The surface this nanobody covers is a mostly helical face of a Rap1a immunity protein domain-containing protein from Aestuariivirga litoralis. It combines a hydrophobic patch with a glutamate, a histidine and an exposed phenylalanine.

The target sequence: MSQSGVMTGADLLDICQPQTIDPVYRLKLSECTGYIIGVSDTFDCKNKALGFNWDSARFNNQQKLVATVIEWMHFHPNYLHYQASGLVASALAGTYPCPSSIAGQ

The starting nanobody: QVQLQESGGGLVQAGGSLRLSCAASGNISSFILMGWYRQAPGKEREFVAGINSNGDTNYADSVKGRFTISRDNAKNTVYLQMNSLKPEDTAVYYCAVYKRGTSDIVYGNFYWGQGTQVTVSS

Folding the sequences together gives this model.
């Protein structure tokens, strides 16, 4: 884990994929889910900020949403040293793009 | 359970080419990501190339322009074409796949092959 005080993408992935024999297995999975869902609640197609938005109307399964973010982060291992919140936002924006009719905002 | 078998490693002179193959058991539709990592003696394992289920690719900066990853879904096989090889590319190359999890492994897990040695002589 980084000593900078900022959670990196690598730190988040470690929390999201604990070994099943880990005595805090369920706590780590809850932390993973809470982090990713928390970021997902920050922007939508009407509330673009910091260059990110995503179509939250497509969110219909929290476990699938979290799994999608984890998969995206594993596909981009070169970026895992960056701050986790930015990587989650990047994954959401890339996976759930806003409709073209709103993109002008 | 996923079983991975790498092939195509060997000894090659600098500037040469090799093509690595990784055959996977099981249904490829459950493999979200497939890729290659490498580990040189005394160093940490590092990412080389990856390909997702959409066919998008990603490469380590050190291999961009020289290596190409591809997959053949009908054969459950991923390939790594390595051109313009350098002595710095000498390592054991590992195939890896990421499979979406079950209820016991909620978000998925990586499975690794045994590795294949690539040696690039000057």
């Amino acid at each position: 884990m980084s000593q900078s005080g900022v959670m990196t993408g690598a730190d988040l992935l470690d929390i999201c994929q604990p070994q099943t024999i880990d005595p805090v297995y369920r706590l780590k999975l809850s932390e993973c889910t809470g982090y990713i869902i928390g970021v997902s609640d920050t922007f939508d197609c009407k509330n673009k900020a910091l260059g990110f938005n995503w179509d939250s109307a497509r969110f219909n399964n929290q476990q699938k949403l979290v799994a999608t973010v984890i998969e995206w982060m594993h596909f981009h291992p070169n970026y895992l040293h960056y701050q986790a919140s930015g990587l989650v936002a990047s994954a959401l924006a890339g996976t759930y793009p806003c409709p073209s009719s709103i993109a002008g905002q | 359970q996923v079983q991975l078998q790498e092939s195509g490693g060997g000894l090659v002179q600098a500037g040469g080419s090799l093509r690595l193959s990784c055959a996977a058991s099981g249904n490829i539709s459950s493999f979200i990501l497939m890729g290659w990592y490498r580990q040189a003696p005394g160093k940490e394992r590092e990412f080389v190339a990856g390909i997702n289920s959409n066919g998008d690719t990603n490469y380590a900066d050190s291999v961009k322009g020289r290596f190409t990853i591809s997959r053949d879904n009908a054969k459950n096989t991923v390939y790594l074409q390595m051109n313009s090889l350098k002595p710095e590319d000498t390592a054991v190359y590992y195939c890896a796949v990421y499979k979406r999890g079950t209820s016991d492994i909620v978000y998925g897990n990586f499975y690794w092959g045994q590795g294949t040695q690539v040696t690039v002589s000057s």

Numbering runs sequentially along each chain rather than following an antibody scheme. All structures and binding effects here are computed, with none measured in a laboratory.

At the start, the binder's CDR3 loop reaches the target's Gln17 and the patch around Leu29, Val66, Ala67 and Ile70. CDR1 lies against target Glu71, His74 and Phe75, while CDR2 gathers around Phe75. Each candidate edits the best binder so far, called the incumbent, and is compared with it.

## Candidate 1: CDR1 and CDR3

What do Leu33Arg and Tyr98Leu do to the strength of the complex? They weaken it sharply in the prediction.

Binder Leu33 rests against target His74 and Phe75, while Tyr98 hydrogen-bonds to Gln17 and contacts Glu71 and His74. The candidate has no reliable pose. A charge at a hydrophobic contact could be responsible, as could losing the tyrosine.

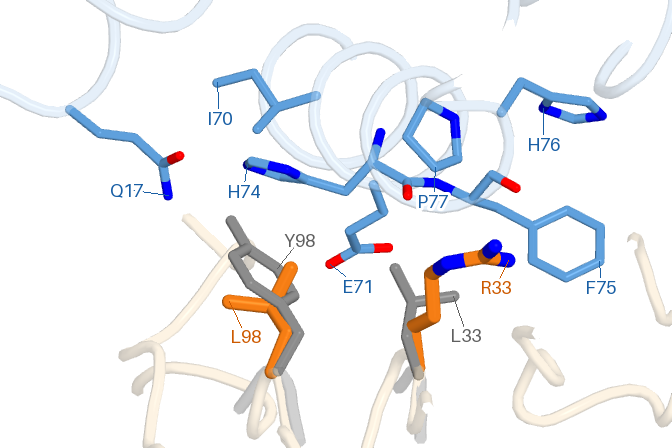
Leu33Arg and Tyr98Leu overlaid on the incumbent's pose near Gln17, His74 and Phe75, with old side chains gray, new ones orange and target residues blue. Dashes in these pictures mark polar contacts in a single prediction; the text goes by what most predictions agree on, which may be fewer bonds.

## Candidate 2: Two tyrosines and a leucine

Gain, loss or no change from Leu33Ile, Tyr98Gln and Tyr107Thr? A predicted loss.

Again the binder finds no dependable placement. Its Tyr107 had covered target Leu29, Val66, Ala67 and Ile70 and hydrogen-bonded to Thr33. Threonine probably cannot span that patch, though the other edits may share the blame.

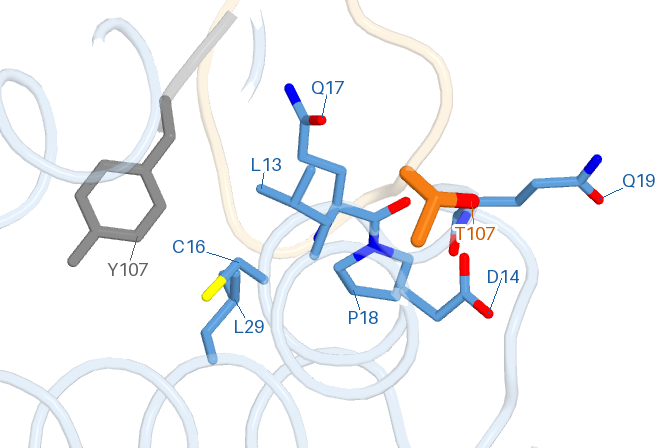
Tyr107Thr overlaid on the incumbent's pose, with target Cys16, Gln17 and Leu29.

## Candidate 3: Around Phe75

Is binding enhanced by Leu33Trp, Gly50Phe and Thr57Val? No, predicted binding is essentially unaltered.

Tryptophan keeps leucine's contacts with target His74 and Phe75. In CDR2, Phe50 leans on Phe75 and Pro77 where glycine only grazed Phe75, and Val57 stays as peripheral as threonine. The extra bulk seems to fit without paying off.

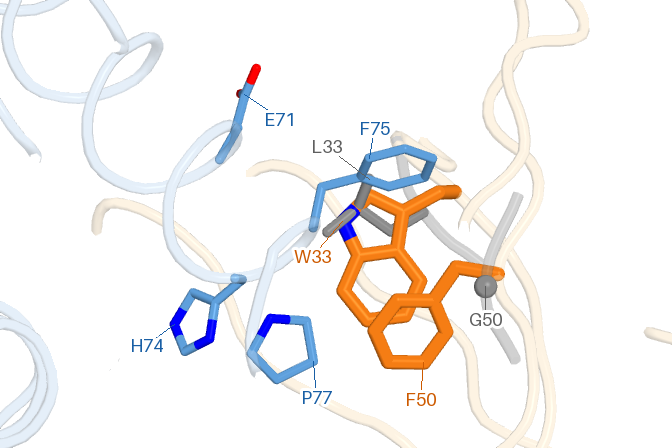
Leu33Trp and Gly50Phe beside target His74, Phe75 and Pro77.

## Candidate 4: An amide in CDR1

What does Leu33Gln do to the complex's strength? Nothing notable, by the model's account.

Glutamine retains the contacts with target His74 and Phe75 and adds hydrogen bonds to the backbone of Glu71 and Phe75. These may merely repay the cost of pulling an amide out of water.

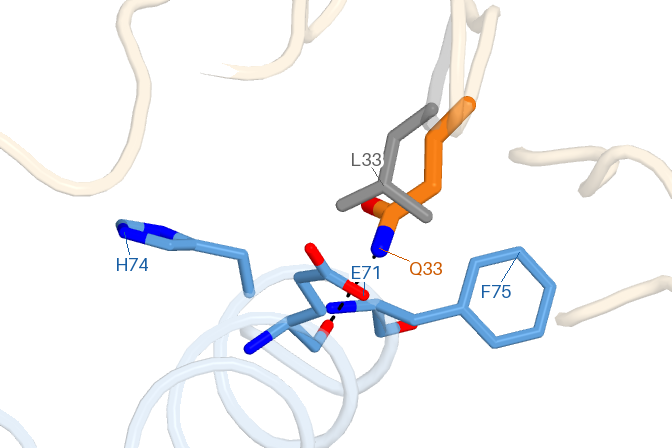
Leu33Gln with target Glu71, His74 and Phe75.

## Candidate 5: Valine in CDR1

Gain, loss or no change from Leu33Val? A predicted gain, making this the incumbent.

Valine meets the same target His74 and Phe75, so the visible differences lie in CDR3. Binder Tyr98 gains target Ile70 but loses its hydrogen bond to Gln17. Tyr107 reaches Cys32 and bonds to Gln17 through its own backbone, while Arg100 gives up its salt bridge to Glu71. The shorter side chain may let the loop settle differently.

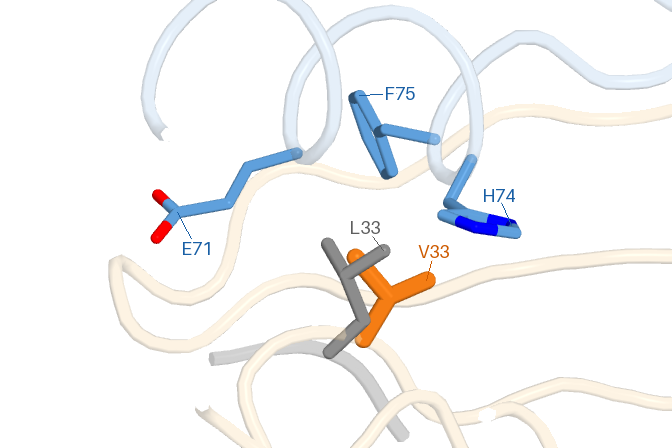
Leu33Val with target Glu71, His74 and Phe75.

## Candidate 6: Valine and aromatic rings

Do Ile32Val, Val106Phe and Phe110Tyr enhance binding? No, the modelled strength holds steady.

Binder Val32 keeps isoleucine's contact with target Glu71. Phe106 retains Leu29 but drops Gln63, and Tyr110 adds a hydrogen bond to His74. The Arg100 salt bridge returns, while Tyr107 loses its hold on Gln17 and Gln63. The exchanges appear to cancel.

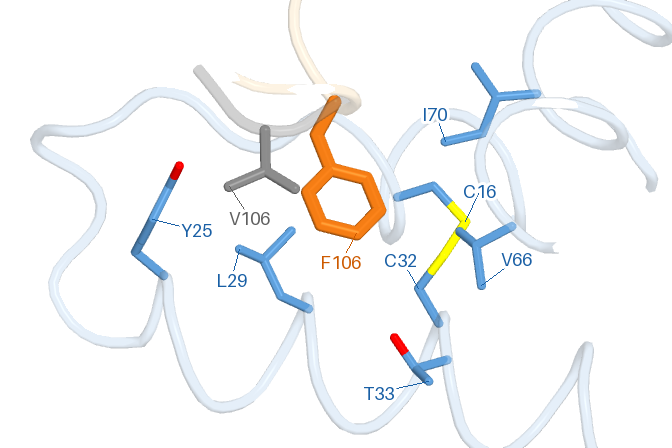
Val106Phe near target Leu29, Val66 and Ile70.

## Candidate 7: Position 32

What does Ile32Val alone do to the strength of the complex? Nothing notable is predicted.

Either side chain sits against target Glu71, so isoleucine's extra carbon looks dispensable. Binder Arg100 regains its salt bridge to Glu71, without evident benefit.

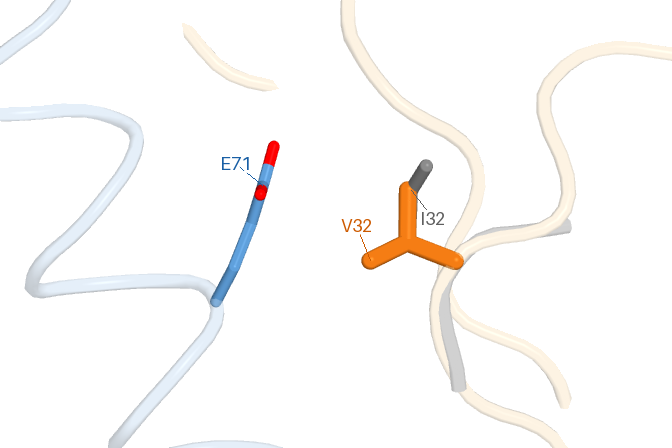
Ile32Val beside target Glu71.

## Candidate 8: Position 110

Gain, loss or no change from Phe110Tyr alone? No change in computed binding.

The ring stays against target His74, and the new hydroxyl bonds to that residue's backbone. Binder Arg100 again pairs with Glu71. Possibly offsetting this, Tyr98 leaves Ile70, and the backbones of Asp104 and Tyr107 lose their bonds to target Tyr25 and Gln17.

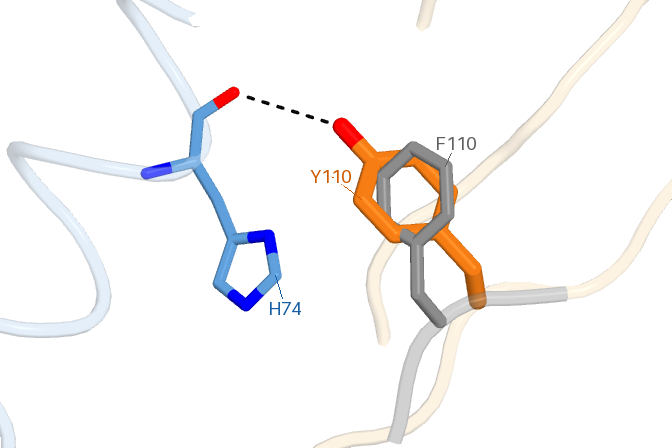
Phe110Tyr beside target His74.

## Candidate 9: Asparagines in CDR3

Is binding enhanced by Tyr98Asn, Val106Asn and Gly108Asn? No, it is predicted to diminish.

Binder Asn98 keeps target His74 but loses Ile70 and Glu71. Asn106 leaves Leu29 and Gln63 and only brushes Tyr25. Asn108 preserves glycine's backbone bond to Gln17 and adds contact with Ala67 and Ile70. Small polar groups are probably poor cover for this hydrophobic face.

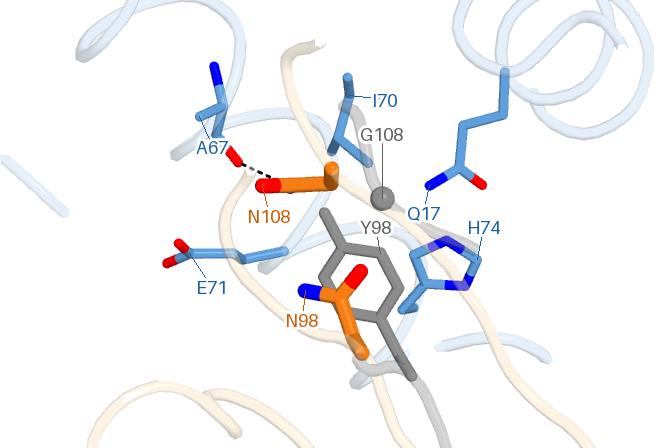
Tyr98Asn and Gly108Asn with target Gln17, Ala67, Ile70 and His74.

## Candidate 10: Positions 57 and 58

What do Thr57Met and Asn58Trp do to the complex? They greatly weaken its predicted binding.

No convincing pose emerges. Binder Thr57 hardly meets the target, but Asn58 hydrogen-bonds to the Phe75 backbone and to Asn78. A bulky tryptophan is unlikely to reproduce those bonds, making it the likelier culprit.

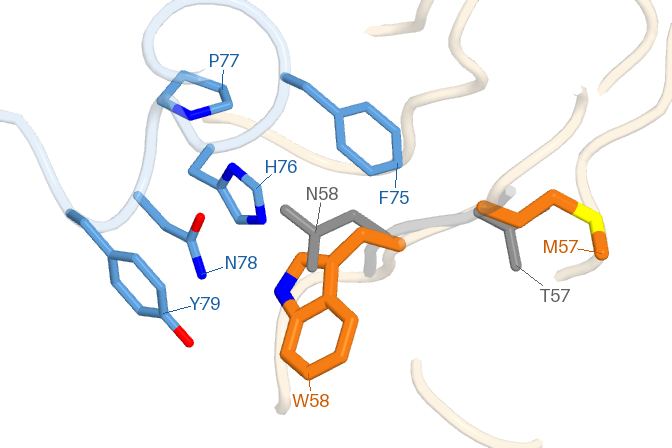
Asn58Trp and Thr57Met overlaid on the incumbent's pose near target Phe75, Pro77 and Asn78.

## Candidate 11: Along CDR3

Gain, loss or no change from Val106Phe, Tyr107Lys and Phe110Tyr? A computed gain, and all three pass into the new incumbent.

The pose shifts. Binder Lys107 leaves tyrosine's hydrophobic patch for target Thr20, and Phe106, replacing a valine that touched Leu29 and Gln63, covers Leu29, Val66 and Ile70. Tyr110 hydrogen-bonds to His74.

Elsewhere, the backbone of binder Tyr59 bonds to target Asn78 and Arg100 pairs with Glu71. Tyr98 trades Ile70 and Glu71 for its old bond to Gln17, and Val33 leaves His74.

Phe106 and Tyr110 brought no predicted gain in candidate 6, with Tyr107 still present. Perhaps vacating the patch lets the phenylalanine move in, though lysine is never tested alone.

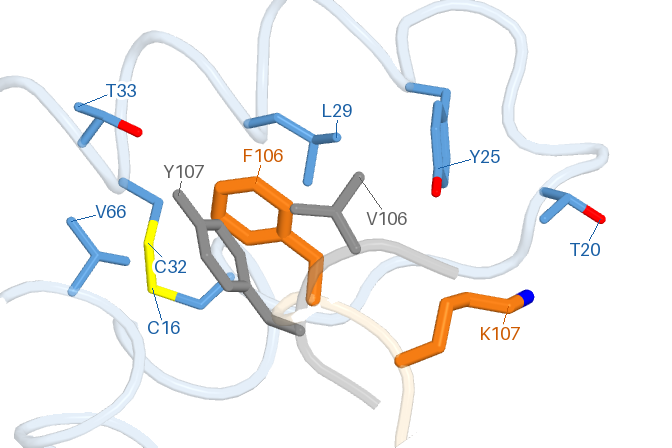
Tyr107Lys and Val106Phe with target Thr20, Leu29 and Val66.

## Candidate 12: Positions 52 and 57

Do Asn52Val and Thr57Leu enhance binding? No, predicted binding falls steeply.

Binder Asn52 lies against target Phe75, which Thr57 only skims. With both replaced, the model cannot place the binder reliably. Hydrophobic residues might seem natural beside a phenylalanine, but the polar originals may help shape CDR2.

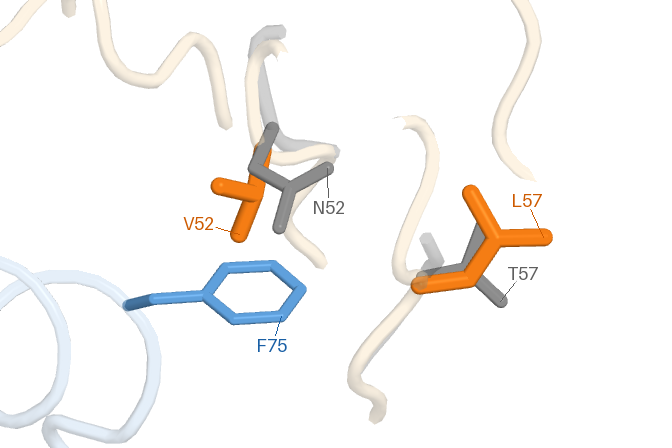
Asn52Val and Thr57Leu overlaid on the incumbent's pose beside target Phe75.

## Candidate 13: CDR2 and CDR3

What do Asn58Leu and Tyr110Lys do to the strength of the complex? They weaken it severely in the model.

The pose is again uncertain. Leucine resembles asparagine in size but cannot make its side-chain hydrogen bonds to target Phe75 and Asn78, and lysine removes the ring beside His74. Either could account for the result.

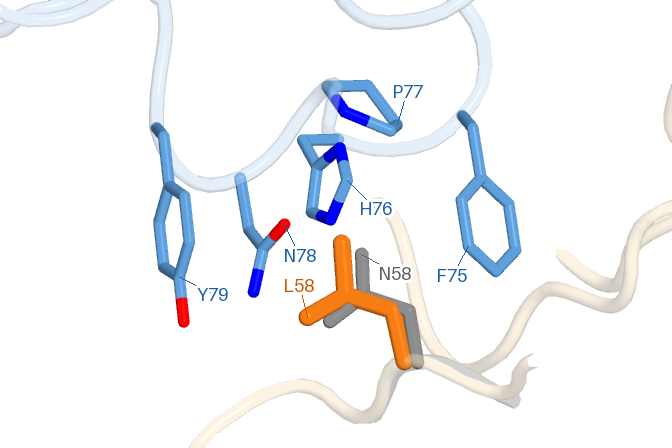
Asn58Leu overlaid on the incumbent's pose near target Phe75, His76 and Asn78.

## Candidate 14: Opposite charges

Gain, loss or no change from Ser53Arg and Gly101Asp? A predicted gain, and both join the incumbent.

Neither original residue touches the target consistently. Arg53 now reaches from CDR2 to form a salt bridge with target Glu71, while Asp101 makes no lasting contact and Lys107 lets go of Thr20. The bridge is the natural explanation, though aspartate could act through loop shape.

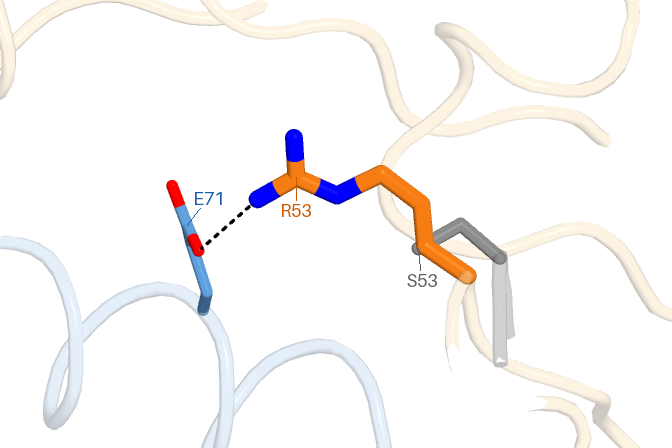
Ser53Arg beside target Glu71.

## Candidate 15: Serine and leucines

Is binding enhanced by Arg53Ser, Tyr98Leu and Ile105Leu? No, it is heavily diminished in the prediction.

Serine gives up the bridge to target Glu71, and Leu98 keeps His74 but loses the bond to Gln17. Leu105 holds Gln63 and Ala67 but misses isoleucine's contact with Val66. New contacts from binder Phe106 and Gly108 apparently cannot compensate.

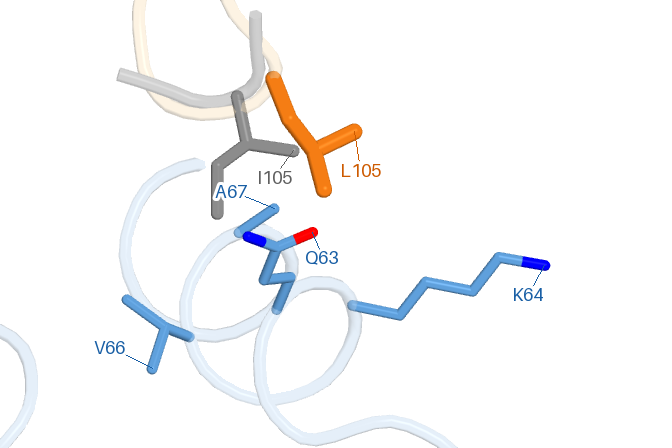
Ile105Leu with target Gln63, Val66 and Ala67.

## Candidate 16: An edit in each loop

What do Val33Ala, Gly50Ser and Gly108Arg do to the complex? They weaken its predicted binding.

Binder Ala33 still touches target Phe75, and Ser50 bonds to that residue's backbone. Where glycine only grazed Gln17, Arg108 contacts Gln17 and His74, bonds to the Leu13 backbone and pairs with Asp14. Binder Phe106 does lose target Ile70, but the mostly richer contacts do not clearly explain the decline.

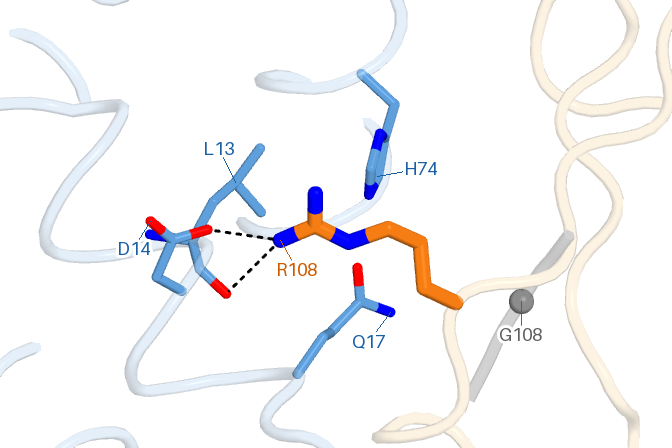
Gly108Arg with target Leu13, Asp14, Gln17 and His74.

## Candidate 17: Positions 33, 98 and 104

Gain, loss or no change from Val33Ala, Tyr98Asn and Asp104Arg? A large predicted loss.

The edits shrink the side chains facing target Phe75, Gln17 and His74, and reverse a charge at the fringe near Tyr25. No trustworthy pose results. Losing binder Tyr98 is a plausible cause, but is not isolated.

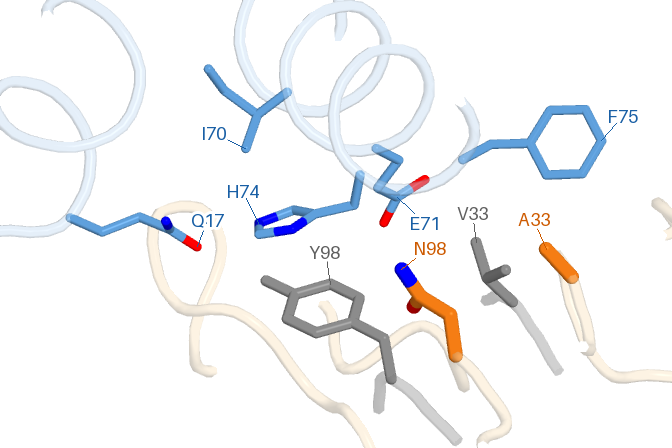
Tyr98Asn and Val33Ala with target Gln17, His74 and Phe75.

## Candidate 18: Position 54

Does Asn54Tyr enhance binding? No, the prediction is essentially unaltered.

Neither side chain at this CDR2 position holds a contact with the target, so the ring presumably has nothing to work with.

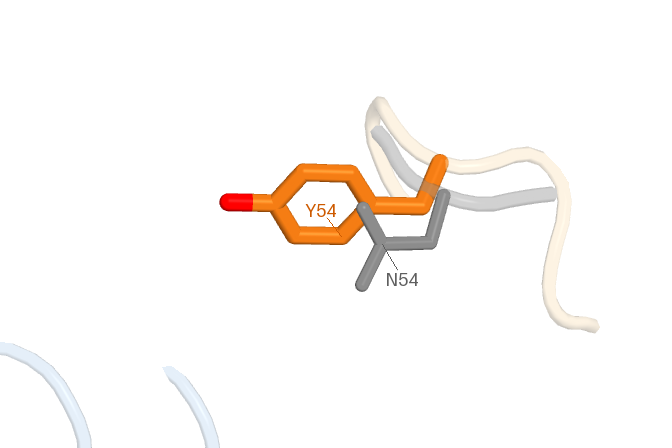
Asn54Tyr, with no target residue close enough to draw.

## What this target wants

The best design overall is candidate 14, predicted to bind far better than the start, with a confidently modelled interface. It carries Leu33Val, Ser53Arg, Gly101Asp, Val106Phe, Tyr107Lys and Phe110Tyr.

Its sequence: QVQLQESGGGLVQAGGSLRLSCAASGNISSFIVMGWYRQAPGKEREFVAGINRNGDTNYADSVKGRFTISRDNAKNTVYLQMNSLKPEDTAVYYCAVYKRDTSDIFKGNYYWGQGTQVTVSS

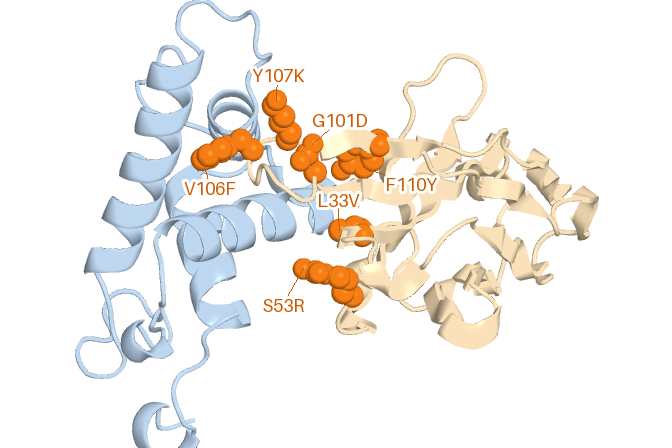
The final complex, with the target pale blue, the binder pale orange and side chains that differ from the start as orange spheres.

The predictions favor hydrophobic cover for the target's Leu29, Val66, Ala67 and Ile70, supplied here by binder Ile105 and Phe106. They favor aromatic rings at binder positions 98 and 110 against target His74, with Tyr98 also bonding to Gln17. Target Glu71 suits positive partners in Arg53 and Arg100, although the Arg100 bridge comes and goes without tracking the outcome.

Around target Phe75, the predictions favor a compact valine at binder position 33 and asparagines at 52 and 58, the latter bonding to the Phe75 backbone and Asn78. Framework Phe47 borders this site at target Pro77 and Asn78.

Avoid replacing Tyr98, putting hydrophobic residues at 52 or 58, or leaving the hydrophobic patch to small polar groups. Every such candidate has weaker predicted binding, though each carries several edits. Extra bulk or hydrogen bonds near Phe75 earn no predicted gain merely by adding contacts.